Side-chain replacements in a minibinder against ArdA

The target was the antirestriction protein ArdA from Xanthomonadaceae: MCGPSFVWRFPMTRILLSVRAAGAEDSRHDQKWVEVADADVIRRTIAQSLGGSHQEGAQDWCVLAYEGLPDFGPHPDLDELLAWLDAVDEYGPAFEALWATGAFGRVLQAAEAFADSYQGTYADAASWASHTLALLGHRIDAQTDLDAYARASVAKGRVRLMPAVDGGIHVFWND

The starting binder was: MKMSSKSARKRFLHLIRDFREEFEEGKIPRLNYEEVLKAITNMMDYLGFTEEEIDELLFEVENDPEFSFLFKRAKR

The two are predicted to dock like this:
Amino acid sequence: MCGPSFVWRFPMTRILLSVRAAGAEDSRHDQKWVEVADADVIRRTIAQSLGGSHQEGAQDWCVLAYEGLPDFGPHPDLDELLAWLDAVDEYGPAFEALWATGAFGRVLQAAEAFADSYQGTYADAASWASHTLALLGHRIDAQTDLDAYARASVAKGRVRLMPAVDGGIHVFWND
Amino acid sequence: MKMSSKSARKRFLHLIRDFREEFEEGKIPRLNYEEVLKAITNMMDYLGFTEEEIDELLFEVENDPEFSFLFKRAKR
Repeated sequence: MCGPSFVWRFPMTRILLSVRAAGAEDSRHDQKWVEVADADVIRRTIAQSLGGSHQEGAQDWCVLAYEGLPDFGPHPDLDELLAWLDAVDEYGPAFEALWATGAFGRVLQAAEAFADSYQGTYADAASWASHTLALLGHRIDAQTDLDAYARASVAKGRVRLMPAVDGGIHVFWND
Repeated sequence: MKMSSKSARKRFLHLIRDFREEFEEGKIPRLNYEEVLKAITNMMDYLGFTEEEIDELLFEVENDPEFSFLFKRAKR
């Protein structure tokens, strides 16, 4: 079955824009889904609906929904949406997990923290411990309690383990 | 996005701190200076550091009082 080649099919990444219609005498807004591919295209779409070169106001447009990316609120910085997509494209699901902690206000900050601290993604804590102990020069044998090593590492604050969607874990160094 | 020189340095410092702690706790076999250097270099190579980054970071580690004892020649 060649279904696995289609498991990488990407969810549609788009936002539901609500924009004040040009020439509207009431507070009529046009709503449409727009793909998140180019921030300048989105900006031009907004400007065209508003009737040309407008100074942007919060009441003139908003994002009502996000599909394929996190909720950045009703008035996102559009460049941040693209930066987030670029970061996920480069770093994968582990970056999504890091972002979802809510610890970062800007994608650049999260990307820097990711680059500083990401160790890898492992099938489980024991797999991480086995790899780490070997890297650090430990001799591992049948008596080595790998899960205990992982729990101790977390308890000491050396690392943080985050659930991966596929059932594994993403591992990050703590400062 | 590619890892910056700053991020490479930070990952190295995390790894060497972990190594030092395990070494001082007696969980890593007693190593001489050359074996310590080789172990640290292999760890950095595994993490994808360039030879230039390795040279620069090893110089900093050897001159840091917290880590310098790992690189001193054996005393009699």

The structures and binding effects described here, however plausible, were predicted rather than measured.

1. I28→L/L37→V changed a binder loop residue resting against target H138 and a helix 2 residue with no steady target contact. The pair yielded a tighter predicted binder and became the reference, the design to build on and compare against. L28 still met H138 and V37 still made no lasting contact, so the contacts did not explain the gain.

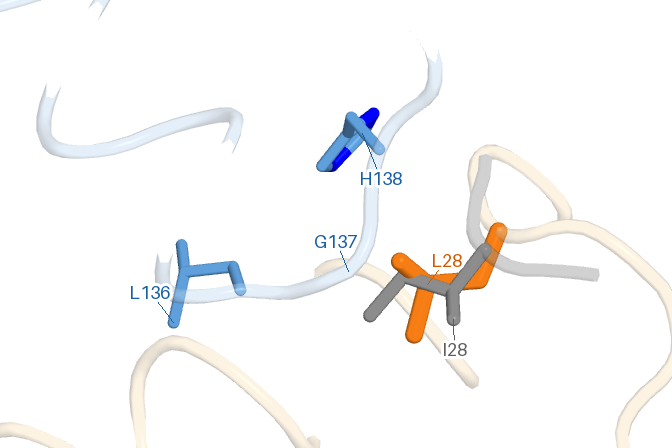
I28→L, with the old side chain gray, the new one orange, and target L136, G137 and H138 blue. Here and below, any dashes link polar atoms that lie close in one sampled model; the description keeps to bonds found in a majority of the models.

2. In H14→Y/P29→T, the helix 1 histidine had lain against target W173, and the loop proline had grazed target G137 and R139. Expected binding was greatly diminished. No reliable pose emerged, perhaps because tyrosine crowded the site or the loop lost proline's stiffness.

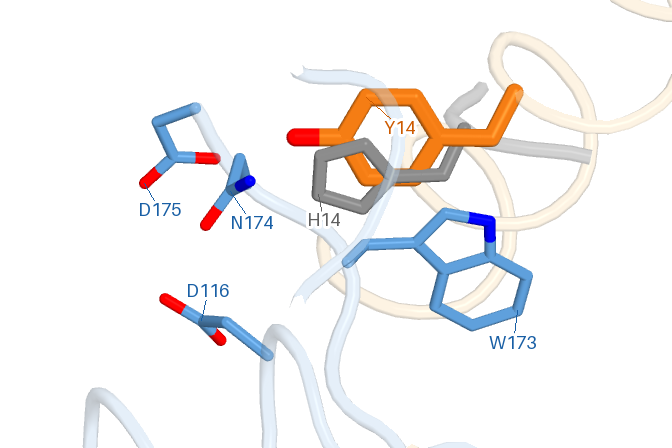
H14→Y laid onto the reference pose, near target W173 and D175.

3. K10→L/R11→K replaced a lysine salt-bridged to target D116 and an arginine that touched target D116 and W173 and hydrogen-bonded to the Y118 backbone. This variant was predicted to bind far worse than the reference and could not be placed confidently. Leucine cannot form a salt bridge, and lysine lacks arginine's broad hydrogen-bonding group; either could have mattered.

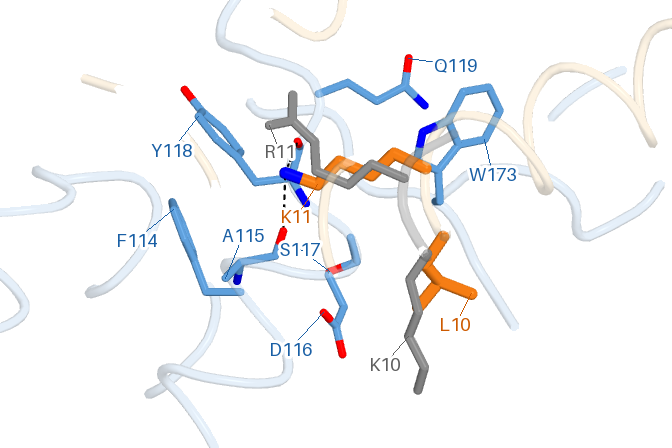
K10→L/R11→K beside target D116, Y118 and W173.

4. E25→M/M43→F altered a glutamate paired with target K156 and a helix 2 methionine lying on target L135 and L136. The computed outcome was a large loss of binding, with no dependable pose. The missing charge or a rigid ring too bulky for the leucine patch may have been responsible.

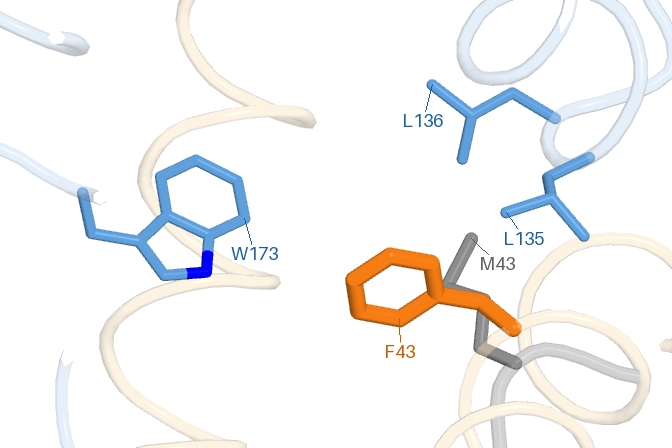
M43→F with target L135, L136 and W173.

5. F19→A/N42→W exchanged a ring packed against target L136 and an asparagine that only brushed target L135. Predicted binding came out much weaker than for the reference. The complex was too uncertain to interpret, though a cavity at 19 or crowding at 42 was plausible.

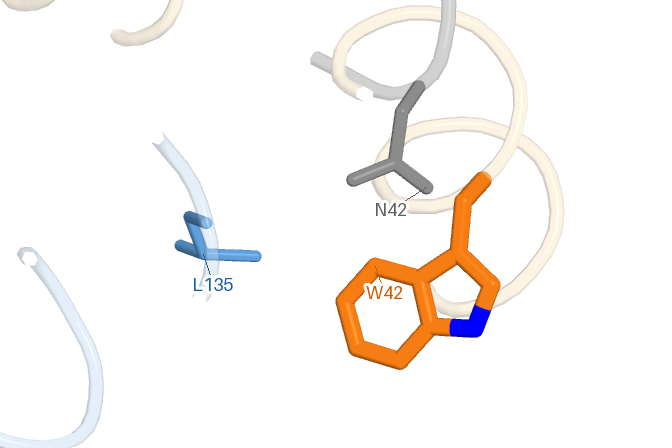
N42→W next to target L135.

6. L15→I/F19→K changed two hydrophobic residues of helix 1, the first touching target L135 and W173, the second target L136. The variant sharply reduced modelled affinity and had no well-defined pose. A charge beside target leucines was probably costly, and isoleucine's different branching may also have fitted poorly.

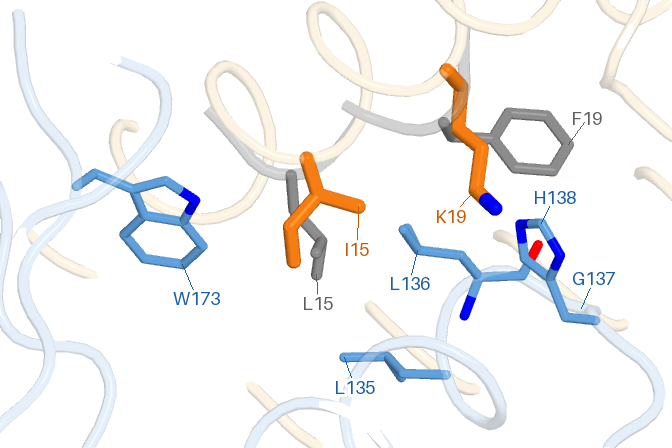
L15→I/F19→K laid onto the reference pose, with target L135, L136 and W173.

7. A39→I/M43→I replaced an alanine without steady target contact and the methionine on target L135 and L136. It yielded a tighter predicted binder and became the reference. I39 reached target L136 and G137, I43 stayed on L135, and binder Y46 gained a hydrogen bond to target H131. Helix 2 probably covered the hydrophobic patch better, although neither replacement was tested alone.

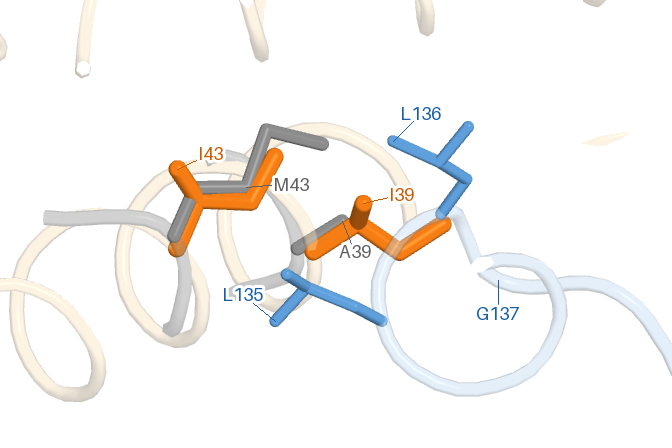
A39→I/M43→I beside target L135, L136 and G137.

8. In K27→L/N42→M, the loop lysine had sat near the similarly charged target K156, and the asparagine had skimmed target L135. Expected binding was greatly diminished, and the binder's placement was uncertain. Removing a likely repulsion and altering a marginal contact offered no obvious explanation.

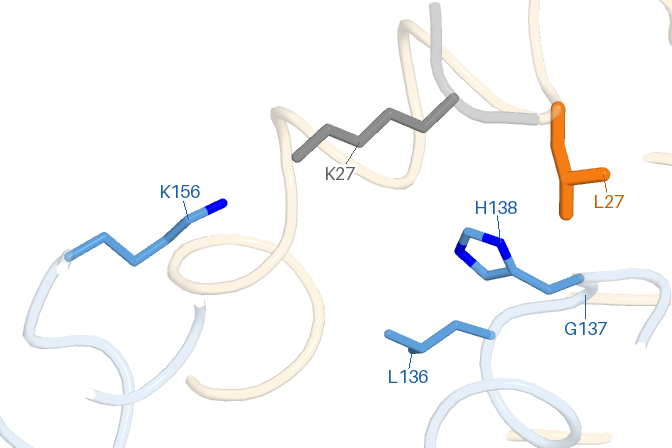
K27→L laid onto the reference pose, near target G137, H138 and K156.

9. E22→S/I39→Y changed a glutamate that hydrogen-bonded to target H138 and paired with target R158, along with the isoleucine on target L136 and G137. The variant was predicted to bind worse than the reference. S22 made no steady contact, while Y39 packed against and hydrogen-bonded to H138. The pose shifted, perhaps to accommodate the ring, and binder S7, K10 and H14 lost their packing on target A115, D116 and W173, respectively.

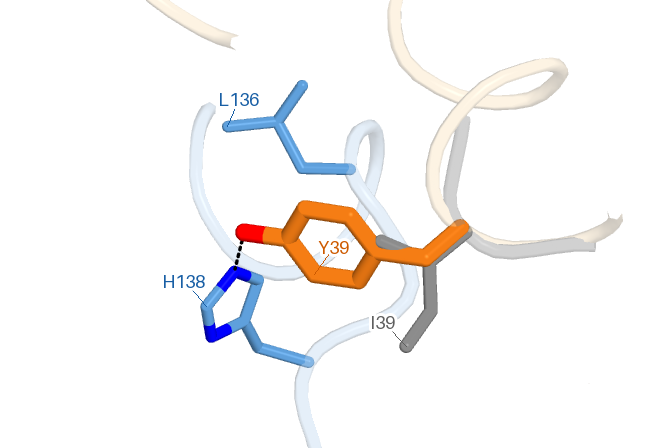
I39→Y with target L136 and H138, the reference laid onto the new pose.

10. H14→N/K27→L replaced the histidine on target W173 and the lysine near target K156. The computed outcome was a loss of binding. In a shifted pose, L27 met target G137 and H138, but N14 only grazed target D175, and binder S7, K10 and L15 lost packing contacts. The loop's new contacts apparently did not compensate for unseating helix 1.

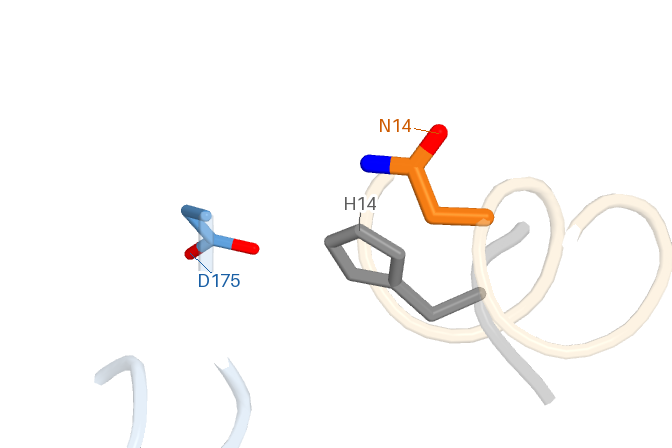
H14→N near target D175, the reference laid onto the new pose.

11. H14→S/D18→A shortened the same histidine and an aspartate that touched target L136, salt-bridged to R158 and hydrogen-bonded to W173. Predicted binding came out far weaker than for the reference, without a trustworthy pose. Trimming two neighbours of W173 at once may have left it too little support.

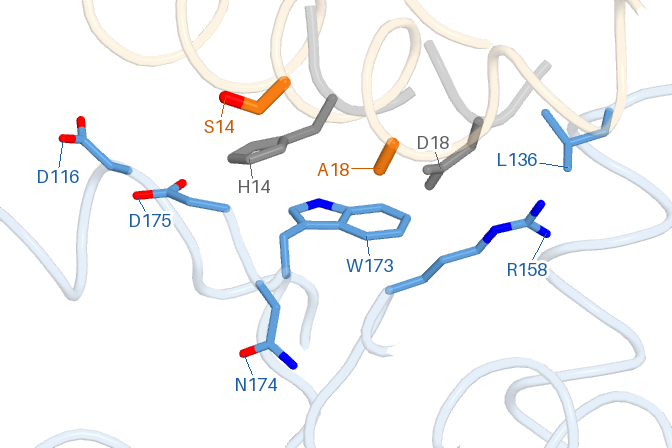
H14→S/D18→A among target L136, R158, W173 and D175.

12. E22→Y/I39→Q replaced the glutamate linking target H138 and R158 and the isoleucine covering target L136 and G137. The variant reduced modelled affinity. Y22 lay against target L133, L136 and H138, while Q39 retained the packing and hydrogen-bonded to the target's L135 backbone. However, the pose moved and binder S7, K10 and H14 lost packing, which probably outweighed the additions.

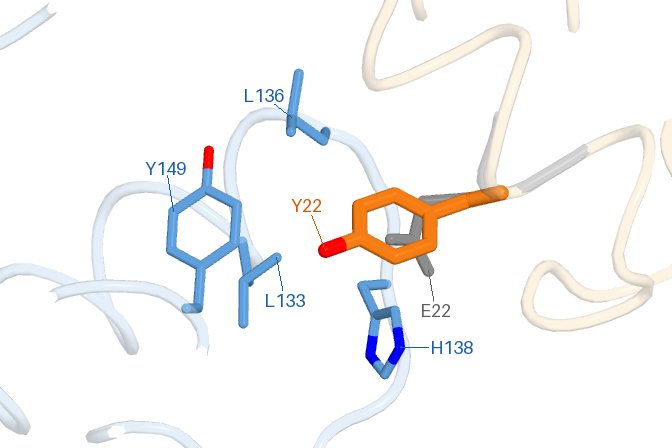
E22→Y with target L133, L136, H138 and Y149, the reference laid onto the new pose.

13. In S7→Q/L15→S, the serine had touched target A115 and hydrogen-bonded to D116, and the leucine had rested on target L135 and W173. The pair yielded a much looser predicted binder with no settled placement. Glutamine may have been too long at 7, or serine too small and polar at 15.

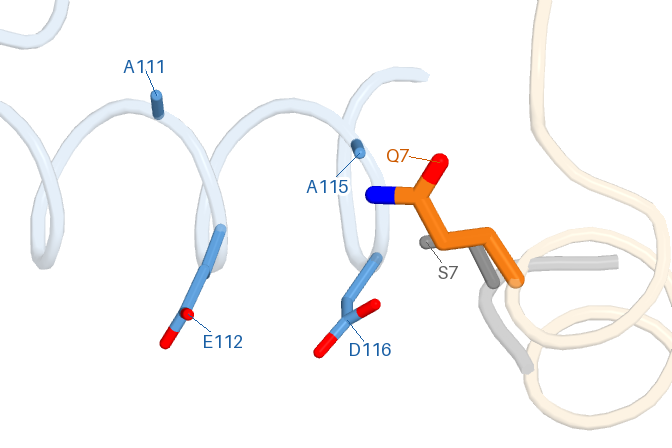
S7→Q laid onto the reference pose, near target A115 and D116.

14. E22→R/Y46→E changed the glutamate bound to target H138 and R158 and the tyrosine lying across target H131 and L135. Expected binding was greatly diminished. R22 still hydrogen-bonded to H138, and E46 to H131, but binder S7, K10 and L15 lost packing contacts. A positive charge near R158 and a carboxylate against L135 were both plausible liabilities.

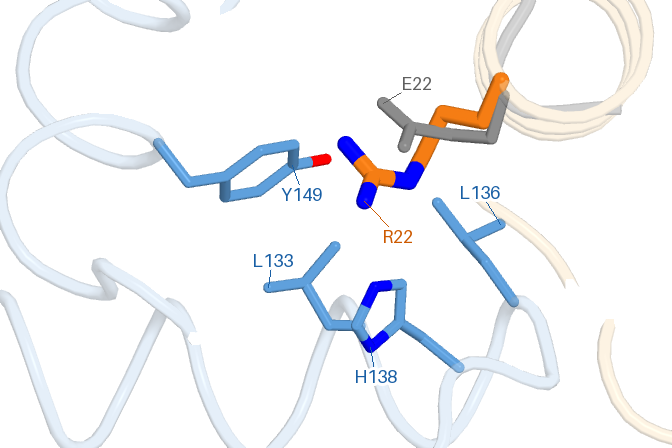
E22→R with target L133, H138 and Y149, the reference laid onto the new pose.

15. D18→A/E22→N replaced two acidic partners of target R158, which also hydrogen-bonded to target W173 and H138, respectively. The variant was predicted to bind better and became the reference. A18 made only glancing contact, whereas N22 packed against and hydrogen-bonded to target H138 and Y149. Binder R11 left W173 and gained hydrogen bonds to the target backbone at A115 and Y118, and binder L15 reached target L136. Better seating of helix 1 may have outweighed the lost salt bridges.

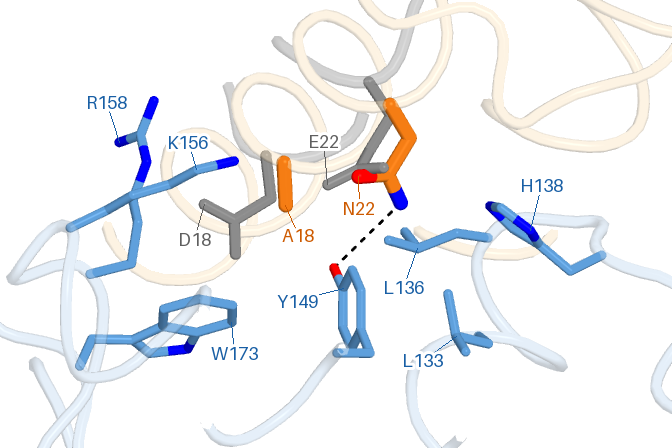
D18→A/E22→N among target L136, H138, Y149, R158 and W173.

16. H14→S/L15→Y changed the histidine contacting target W173 and D175 and the leucine against target L135, L136 and W173. Computed binding was essentially unchanged, and the reference was kept. S14 preserved the packing and the hydrogen bond to D175, Y15 kept leucine's partners, and binder A18 now touched W173. The larger ring may have offset the smaller serine, since S14 and A18 had fared badly together in variant 11, although positions 15 and 22 both differed there.

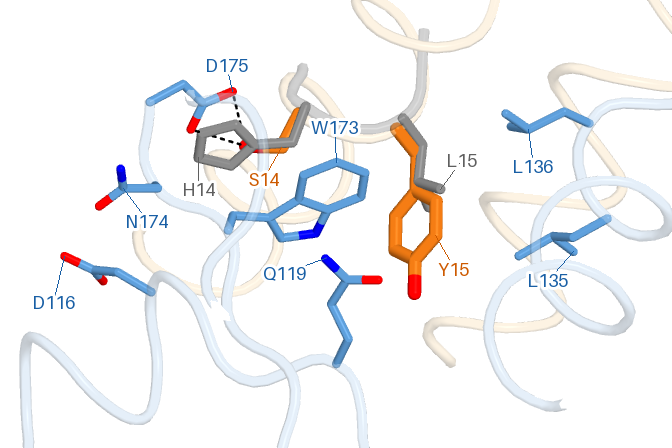
H14→S/L15→Y beside target L135, L136, W173 and D175.

17. L28→A/Y46→G shortened the leucine on target H138 and the tyrosine that covered target L135 and hydrogen-bonded to H131. Predicted binding came out weaker than for the reference. A28 scarcely reached H138 and G46 had no steady contact, although binder K27 and P29 picked up contacts with H138. Lost packing and glycine's tendency to loosen a helix were likely causes.

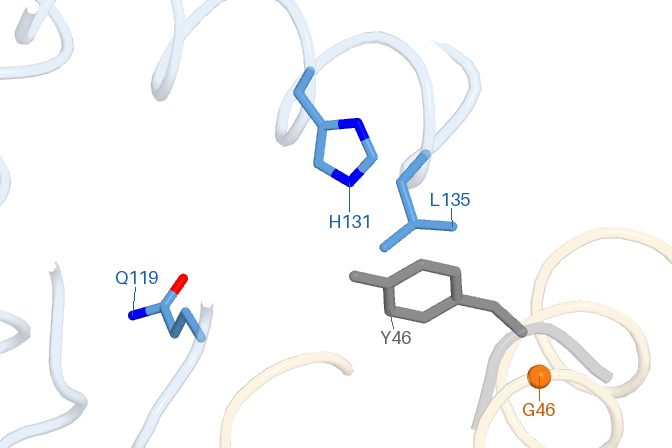
Y46→G with target Q119, H131 and L135.

The best design was variant 15, carrying D18→A/E22→N/I28→L/L37→V/A39→I/M43→I. Its interface was modelled with confidence, and it was predicted to bind far better than the starting binder.

Its sequence was: MKMSSKSARKRFLHLIRAFRENFEEGKLPRLNYEEVVKIITNIMDYLGFTEEEIDELLFEVENDPEFSFLFKRAKR

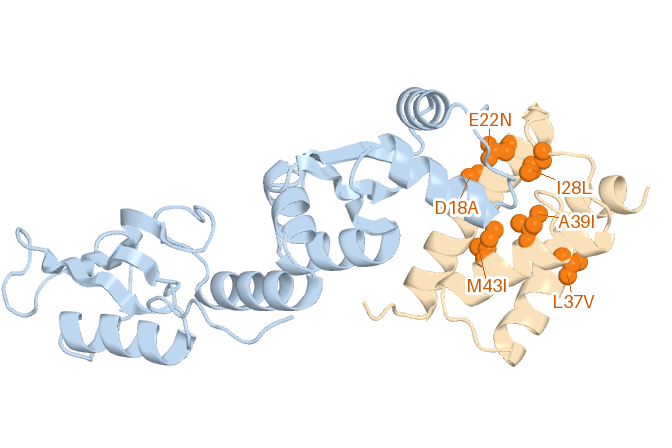
The final complex, with the target pale blue, the binder pale orange and side chains that differ from the start as orange spheres.

Overall, the predictions favored hydrophobic cover for target L135, L136 and W173, supplied by binder L15, F19, I39, I43 and Y46, with tyrosine tolerated at 15 alongside S14. Around this patch they favored well-placed polar groups: binder S7 and K10 at target D116, R11 at the target backbone, a hydrogen-bonding residue at 14 for target D175, and E21 and E25 facing the target's basic K156 and R158 region. Target H138 was best served by leucine at binder position 28 and a compact, neutral amide at 22, the latter paired with alanine at 18.

The predictions disfavored variants with small or charged residues at binder positions 19 and 46, serine or isoleucine at 15, aromatic rings at 14, 22, 39 or 43, or larger residues at 42. Because replacements came in pairs, these remained inferences about individual positions. New local contacts did not pay off in the models when helix 1 lost its packing elsewhere.